The target was a peptidase C39-like domain-containing protein from the Terrabacteria group.

Target sequence: MQPTQLAVNLIKQMPELPTGCEITAVTMMLQYAGQPVDKVTLAHEMPYDDSDWNKGFVGDPFTENGDSIYPPALVGLVTKYAGHAVDLSGKSITQLKQFLAEKQHPIVVWVGQFDGFATHALVMTGFDDQQIYYNDCWTGERTFMSTEGFEQIRLKKMKLAISY

Starting nanobody, numbered sequentially along the chain: QVQLQESGGGLVQAGGSLRLSCAASGNTSGLYLMGWYRQAPGKEREFVAAIFDNGYSFYADSVKGRFTISRDNAKNTVYLQMNSLKPEDTAVYYCASADPDYWGQGTQVTVSS

Structure prediction before any mutation:
Amino acid sequence: MQPTQLAVNLIKQMPELPTGCEITAVTMMLQYAGQPVDKVTLAHEMPYDDSDWNKGFVGDPFTENGDSIYPPALVGLVTKYAGHAVDLSGKSITQLKQFLAEKQHPIVVWVGQFDGFATHALVMTGFDDQQIYYNDCWTGERTFMSTEGFEQIRLKKMKLAISY
Amino acid sequence: QVQLQESGGGLVQAGGSLRLSCAASGNTSGLYLMGWYRQAPGKEREFVAAIFDNGYSFYADSVKGRFTISRDNAKNTVYLQMNSLKPEDTAVYYCASADPDYWGQGTQVTVSS
Repeated sequence: MQPTQLAVNLIKQMPELPTGCEITAVTMMLQYAGQPVDKVTLAHEMPYDDSDWNKGFVGDPFTENGDSIYPPALVGLVTKYAGHAVDLSGKSITQLKQFLAEKQHPIVVWVGQFDGFATHALVMTGFDDQQIYYNDCWTGERTFMSTEGFEQIRLKKMKLAISY
Repeated sequence: QVQLQESGGGLVQAGGSLRLSCAASGNTSGLYLMGWYRQAPGKEREFVAAIFDNGYSFYADSVKGRFTISRDNAKNTVYLQMNSLKPEDTAVYYCASADPDYWGQGTQVTVSS
């Protein structure tokens, strides 16, 4: 499988979105898709719900009291801007690498127990034989970790993932 | 704290079926996403299927079309219906929740050829 690295813009979630990691990650992915969107606009446009992460963001992402949003709730927003959405939840890391290499699209992934969060979102931007490359909107870094390490943090969130 | 208890494992011939159950007890509020993993001897644990509290579900490609995950929120129980079983499905099957991260003790499924 051919090594891949995609030039995805890096966007920090702070200061505007203390709990908006998912929508900031989606913003990075949609900018890569060529869409002139920003994280605050998308944070207002995404669906909200009182209690169901599959229907919308629970809480307020502009404060520290936000909770989360999951791929089913984001399908509509991603489809609006990118023309379609692909729910990659449950896919193995080999399948994500294949998708990234074949489609040349970054992937928003959910991870657990990472960066001090029970639930966090990263943008998978590439891989080589040993490493997964990703953008982290919390730390503000383009970085990498071992494939095994990346899979361990994904397992904590049932391998939830979305692309276009 | 939440306890997850699997049941329904056993020995079955290839082509057969089993139904696994996972009963959650304790403080079960907030169990939005639950699922099943499996681990065969000498292999890493792998994802099988997951289901949200509203019924939306998703599967590993290796089991799609053969396995069905469901849940009964009133009983705090998640089920895995496994049809058309193959020897490669032999593993210990673990029930799990995502955030908070709870795991069951596992139930053995053995599929003979």

All structures and mutation effects described here were computed predictions, and none was measured.

## Round 1: A50L

The prediction for A50L, in the binder's CDR2, was impaired binding relative to the starting design. Neither version could be placed reliably on the target, so no contacts explained why the larger leucine fared worse. Alanine stayed.

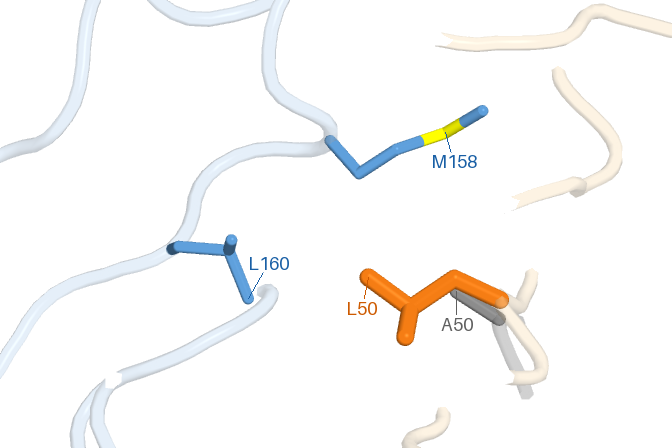
A50L with target M158 and L160, showing the old side chain in gray, the new one in orange and target residues in blue. The close-ups each come from a single predicted structure, whose polar contacts are dashed; only those that persist from model to model count as bonds in the text.

## Round 2: F58N

With F58N in CDR2, binding would probably have been compromised relative to the start. An aromatic ring gave way to a small polar amide, but the binding position was uncertain both before and after. The mutation was dropped.

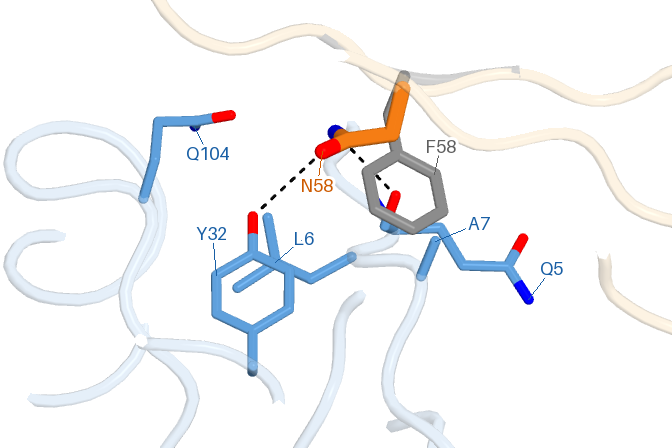
F58N with target Q5, L6, A7, Y32 and Q104, the old binder superimposed on the new pose.

## Round 3: F58L

Predicted affinity after F58L stood below that of the starting design. Leucine preserved the hydrophobic character, so the two substitutions together hinted that the ring itself mattered, although there was no dependable complex to support this. F58 was retained.

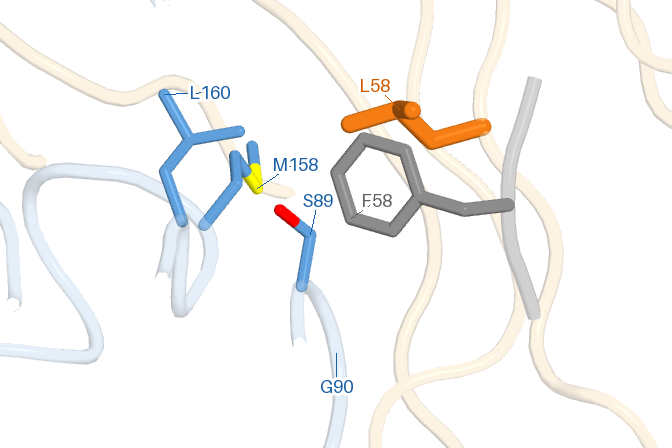
F58L with target S89, G90, M158 and L160.

## Round 4: S97H and D99W

For the CDR3 pair S97H and D99W, the computed verdict was weaker binding than at the start. Both side chains grew and a negative charge disappeared. With the placement still uncertain, neither mutation could be singled out, and both were discarded.

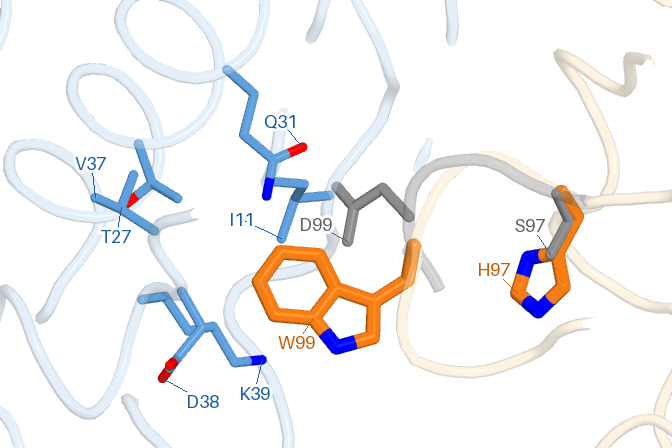
S97H and D99W with target I11, T27, Q31, V37, D38 and K39, the old binder superimposed on the new pose.

## Round 5: D101L

There was reason to expect that D101L, in CDR3, made binding stronger than at the start. The nanobody now took up a credible position, with its L101 against L155 in a target helix. Burying an aspartate costs it favorable interactions with water, so leucine plausibly suited this nonpolar neighbor better. This became the best design so far.

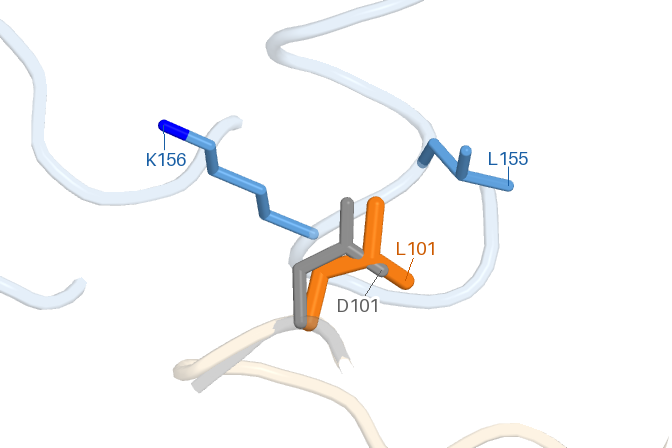
D101L with target L155 and K156, the old binder superimposed on the new pose.

## Round 6: P100Y

Modelling P100Y on that background gave improved binding. The CDR3 proline had made no consistent contact, whereas tyrosine rested against target Q113. Elsewhere, binder Y32 gained contact with target Y70, binder F47 with target K159, and binder L101 with target K156. The larger side chain, a less constrained backbone, or both may have helped the nanobody settle. The mutation was kept.

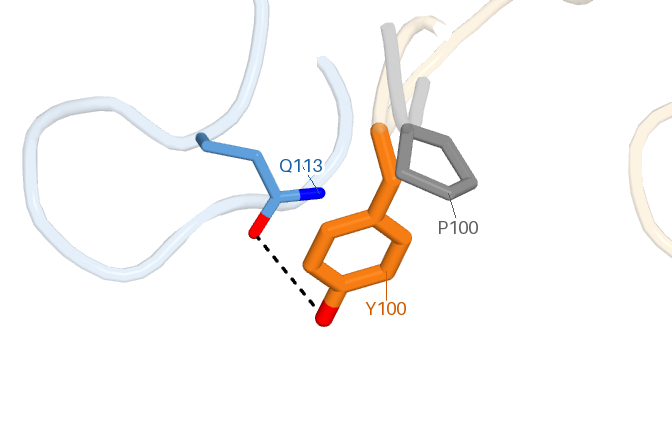
P100Y with target Q113.

## Round 7: F52Q

Had F52Q been adopted, binding would probably have been severely compromised relative to the best design so far. In CDR2, F52 had lain against target N54, Y70 and L160; with glutamine, no reliable complex emerged. A flexible amide was apparently a poor substitute for a ring among these aromatic and aliphatic neighbors, and F52 stayed.

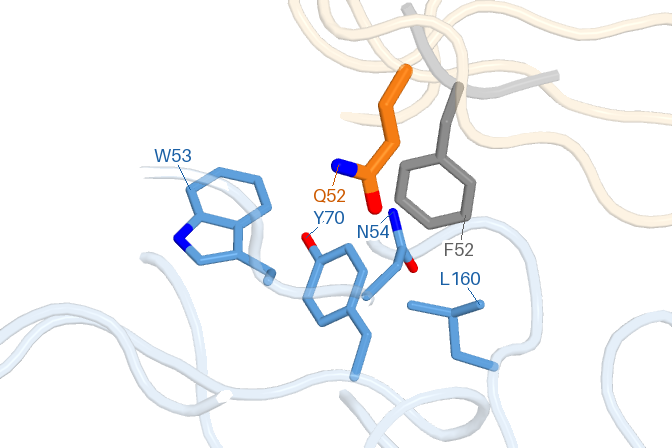
F52Q with target W53, N54, Y70 and L160.

## Round 8: F58Y

Predicted affinity after F58Y stood above that of the best design so far. Tyrosine preserved the phenylalanine's packing against target loop residues S89, G90, M158 and L160, and added a hydrogen bond to the backbone of M158. Unlike asparagine or leucine, it kept the ring while supplying a hydroxyl, the likely source of the gain. Y58 was carried forward.

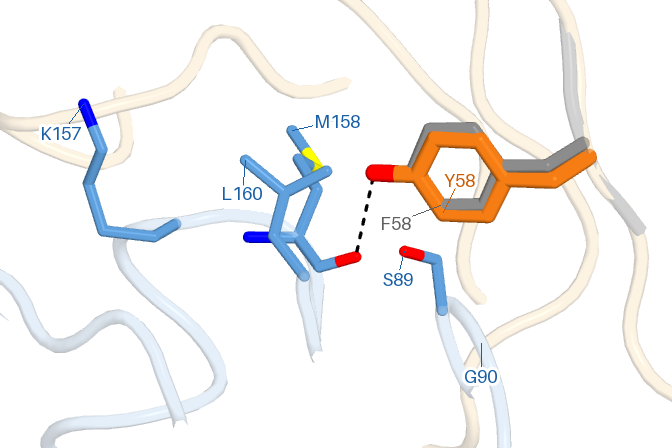
F58Y with target S89, G90, K157, M158 and L160.

## Round 9: L33A

For L33A, the computed verdict was much weaker binding than in the best design so far. L33, in CDR1, had touched target M158, and trimming it to a methyl group left the binding position uncertain. Leucine's reach was probably needed to cover the hydrophobic methionine, and the mutation was rejected.

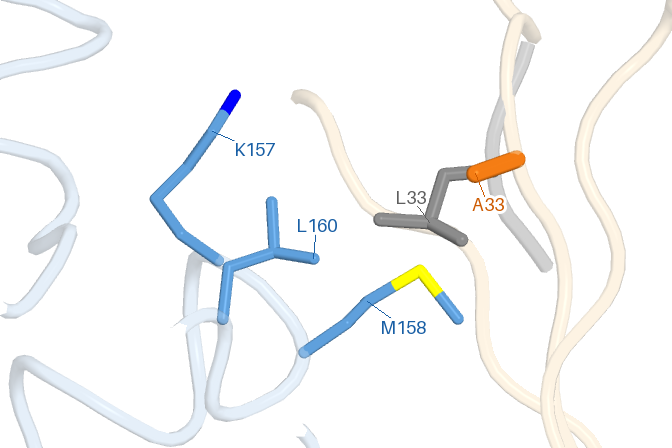
L33A with target K157, M158 and L160.

## Round 10: A98V

A98V was expected to make binding far weaker than in the best design so far. The CDR3 alanine had contacted target M158, and valine reached both K157 and M158. However, binder D99 lost its backbone-to-backbone hydrogen bond with target K156, and binder L101 parted from target L155. The branched side chain seemed to gain a local contact by displacing the rest of the loop. Alanine remained.

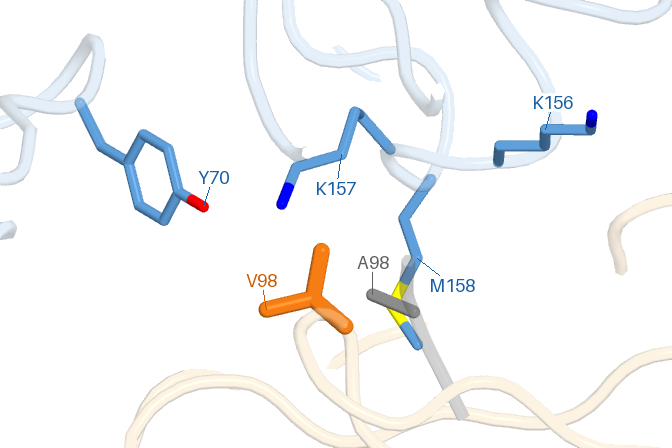
A98V with target Y70, K156, K157 and M158.

## Round 11: D99S

The prediction for D99S was greatly impaired binding compared with the best design so far. Binder D99 had formed a salt bridge with target K157 alongside its backbone bond to K156. With serine, the complex became ill-defined. Serine could in principle make the same backbone bond, so the missing carboxylate was the likelier cause. D99 was retained.

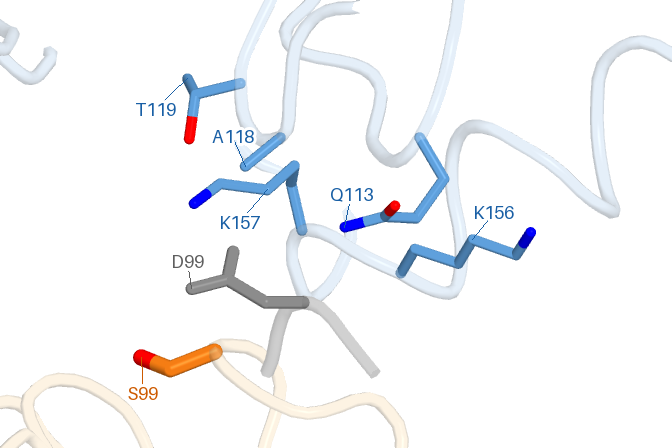
D99S with target Q113, A118, T119, K156 and K157, the variant superimposed on the earlier pose.

## Round 12: A96W

With A96W, binding would probably have fallen far short of the best design so far. This CDR3 alanine had only grazed target M158, and the tryptophan variant could not be positioned convincingly. The light contact evidently did not signal room for an indole, which may have crowded the interface or distorted the loop. The mutation was dropped.

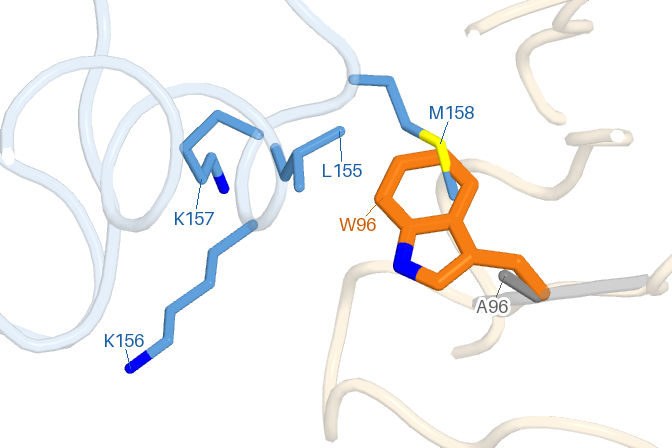
A96W with target L155, K156, K157 and M158, the variant superimposed on the earlier pose.

## Round 13: Y58G

Predicted affinity after Y58G stood far below that of the best design so far. Glycine removed both the ring that covered target S89, G90, M158 and L160 and the hydrogen bond to M158, and no trustworthy binding position remained. This again suggested a need for an aromatic residue, and Y58 stayed.

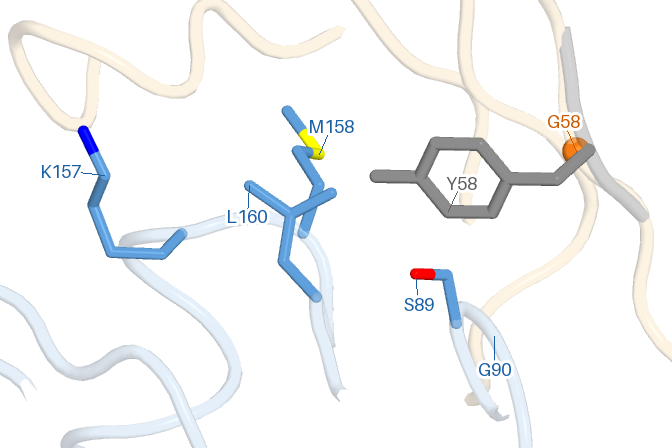
Y58G with target S89, G90, K157, M158 and L160, the variant superimposed on the earlier pose.

## Round 14: Y32M and L101I

For Y32M with L101I, the computed verdict was improved binding over the best design so far. In CDR1, Y32 had packed against target W53 and Y70 and hydrogen-bonded to Y70 and K157; methionine instead lay against target D52 and W53. Binder position 101 exchanged target L155 and K156 for G112, Q113 and K157.

The whole nanobody shifted. Its L33 gained target Y70, and its F52 traded Y70 for target P72, which binder Y56 no longer touched. Binder N54 lost a hydrogen bond to target D52, while binder D53 came near that same acid, a potentially repulsive pairing. The new fit apparently outweighed these costs, but neither mutation could be credited alone. Both were kept.

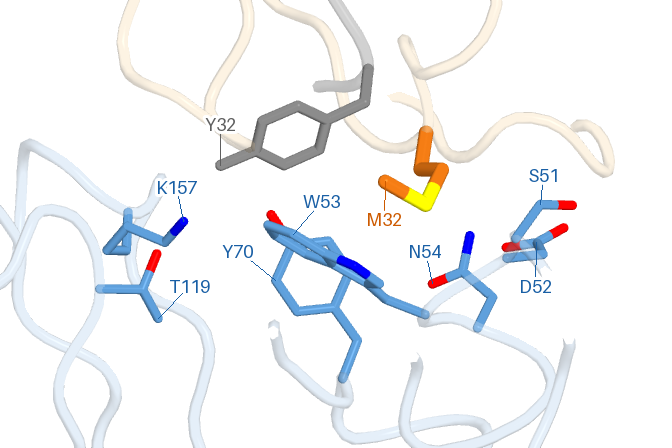
Y32M with target S51, D52, W53, N54, Y70, T119 and K157.

## Round 15: Y58F and Y100P

There was reason to expect that Y58F with Y100P made binding much weaker than in the best design so far. Binder F58 contacted target S89, G90, M158 and L160 but lacked tyrosine's hydrogen bond to M158. Binder Y100 had by now been packing against target W53 and D67 and hydrogen-bonding to D67, whereas proline made no lasting contact.

Binder A98 and D99 also lost their backbone hydrogen bonds to target K157. New contacts, including a salt bridge from binder D61 to target K91, did not compensate. The result agreed with rounds 6 and 8 without revealing each reversal's share, and both tyrosines stayed.

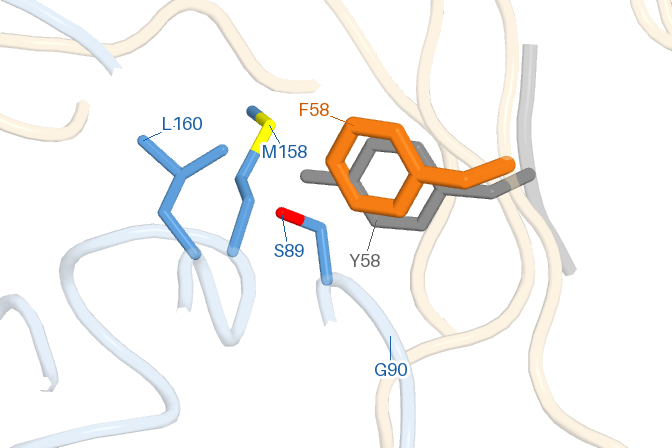
Y58F with target S89, G90, M158 and L160.

## Round 16: S97D

Modelling S97D gave essentially unaltered binding relative to the best design so far. Serine and aspartate each only brushed target M158, suggesting that the added charge had little to interact with across the interface. Serine was retained.

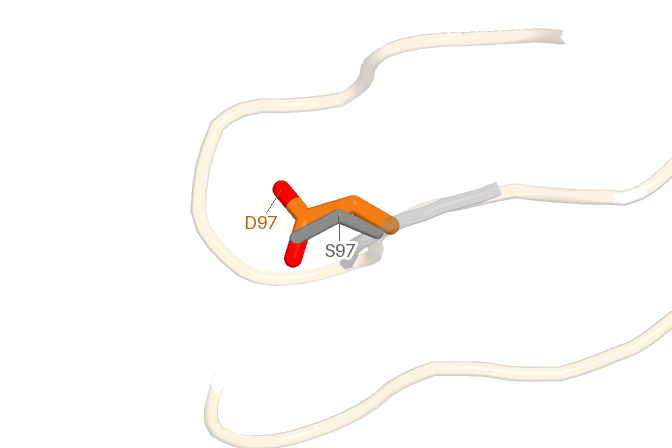
S97D, with no target residue near enough to be drawn.

## Round 17: A98R

Had A98R been adopted, binding would probably have been badly compromised relative to the best design so far. Binder A98 had nestled against target K157 and M158, with a backbone hydrogen bond to K157. Arginine left the placement unresolved. As with valine, excess bulk was a plausible cause, perhaps compounded here by a positive charge beside the lysine. Alanine stayed.

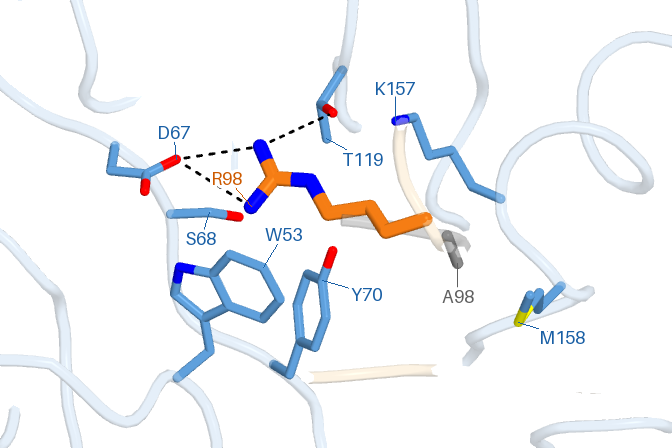
A98R with target W53, D67, S68, Y70, T119, K157 and M158.

## The final design and what the target favored

The best design overall came from round 14 and differed from the start by Y32M, F58Y, P100Y and D101I. Its predicted binding was far better, and its interface was modelled with confidence.

Final sequence: QVQLQESGGGLVQAGGSLRLSCAASGNTSGLMLMGWYRQAPGKEREFVAAIFDNGYSYYADSVKGRFTISRDNAKNTVYLQMNSLKPEDTAVYYCASADYIYWGQGTQVTVSS

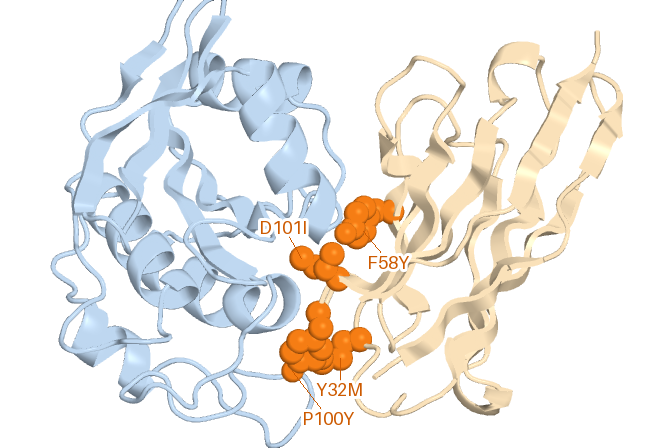
The final complex, with the target in pale blue, the binder in pale orange and side chains that differ from the start as orange spheres.

The predictions favored a largely hydrophobic enclosure for target M158, formed by binder L33, A50 and A98 with framework residues Y37 and F47. Around it, they favored aromatic binder side chains: F52 against target P72 and L160, Y58 against target S89 and G90 with a hydrogen bond to the M158 backbone, and Y100 against target W53 with a hydrogen bond to D67.

Charge preferences were local. Binder position 101 did better with a branched hydrophobic residue than with aspartate, although isoleucine was tested only alongside M32. Position 99 favored aspartate, which in the final complex hydrogen-bonded to target Y70 and, through its backbone, to K157. Position 97 tolerated either serine or aspartate.

The predictions argued against removing the rings at binder positions 52 and 58, shortening L33, or enlarging the alanines at 96 and 98 and, on weaker evidence, 50. Small residues there appeared to let the nanobody sit close against target K157 and M158.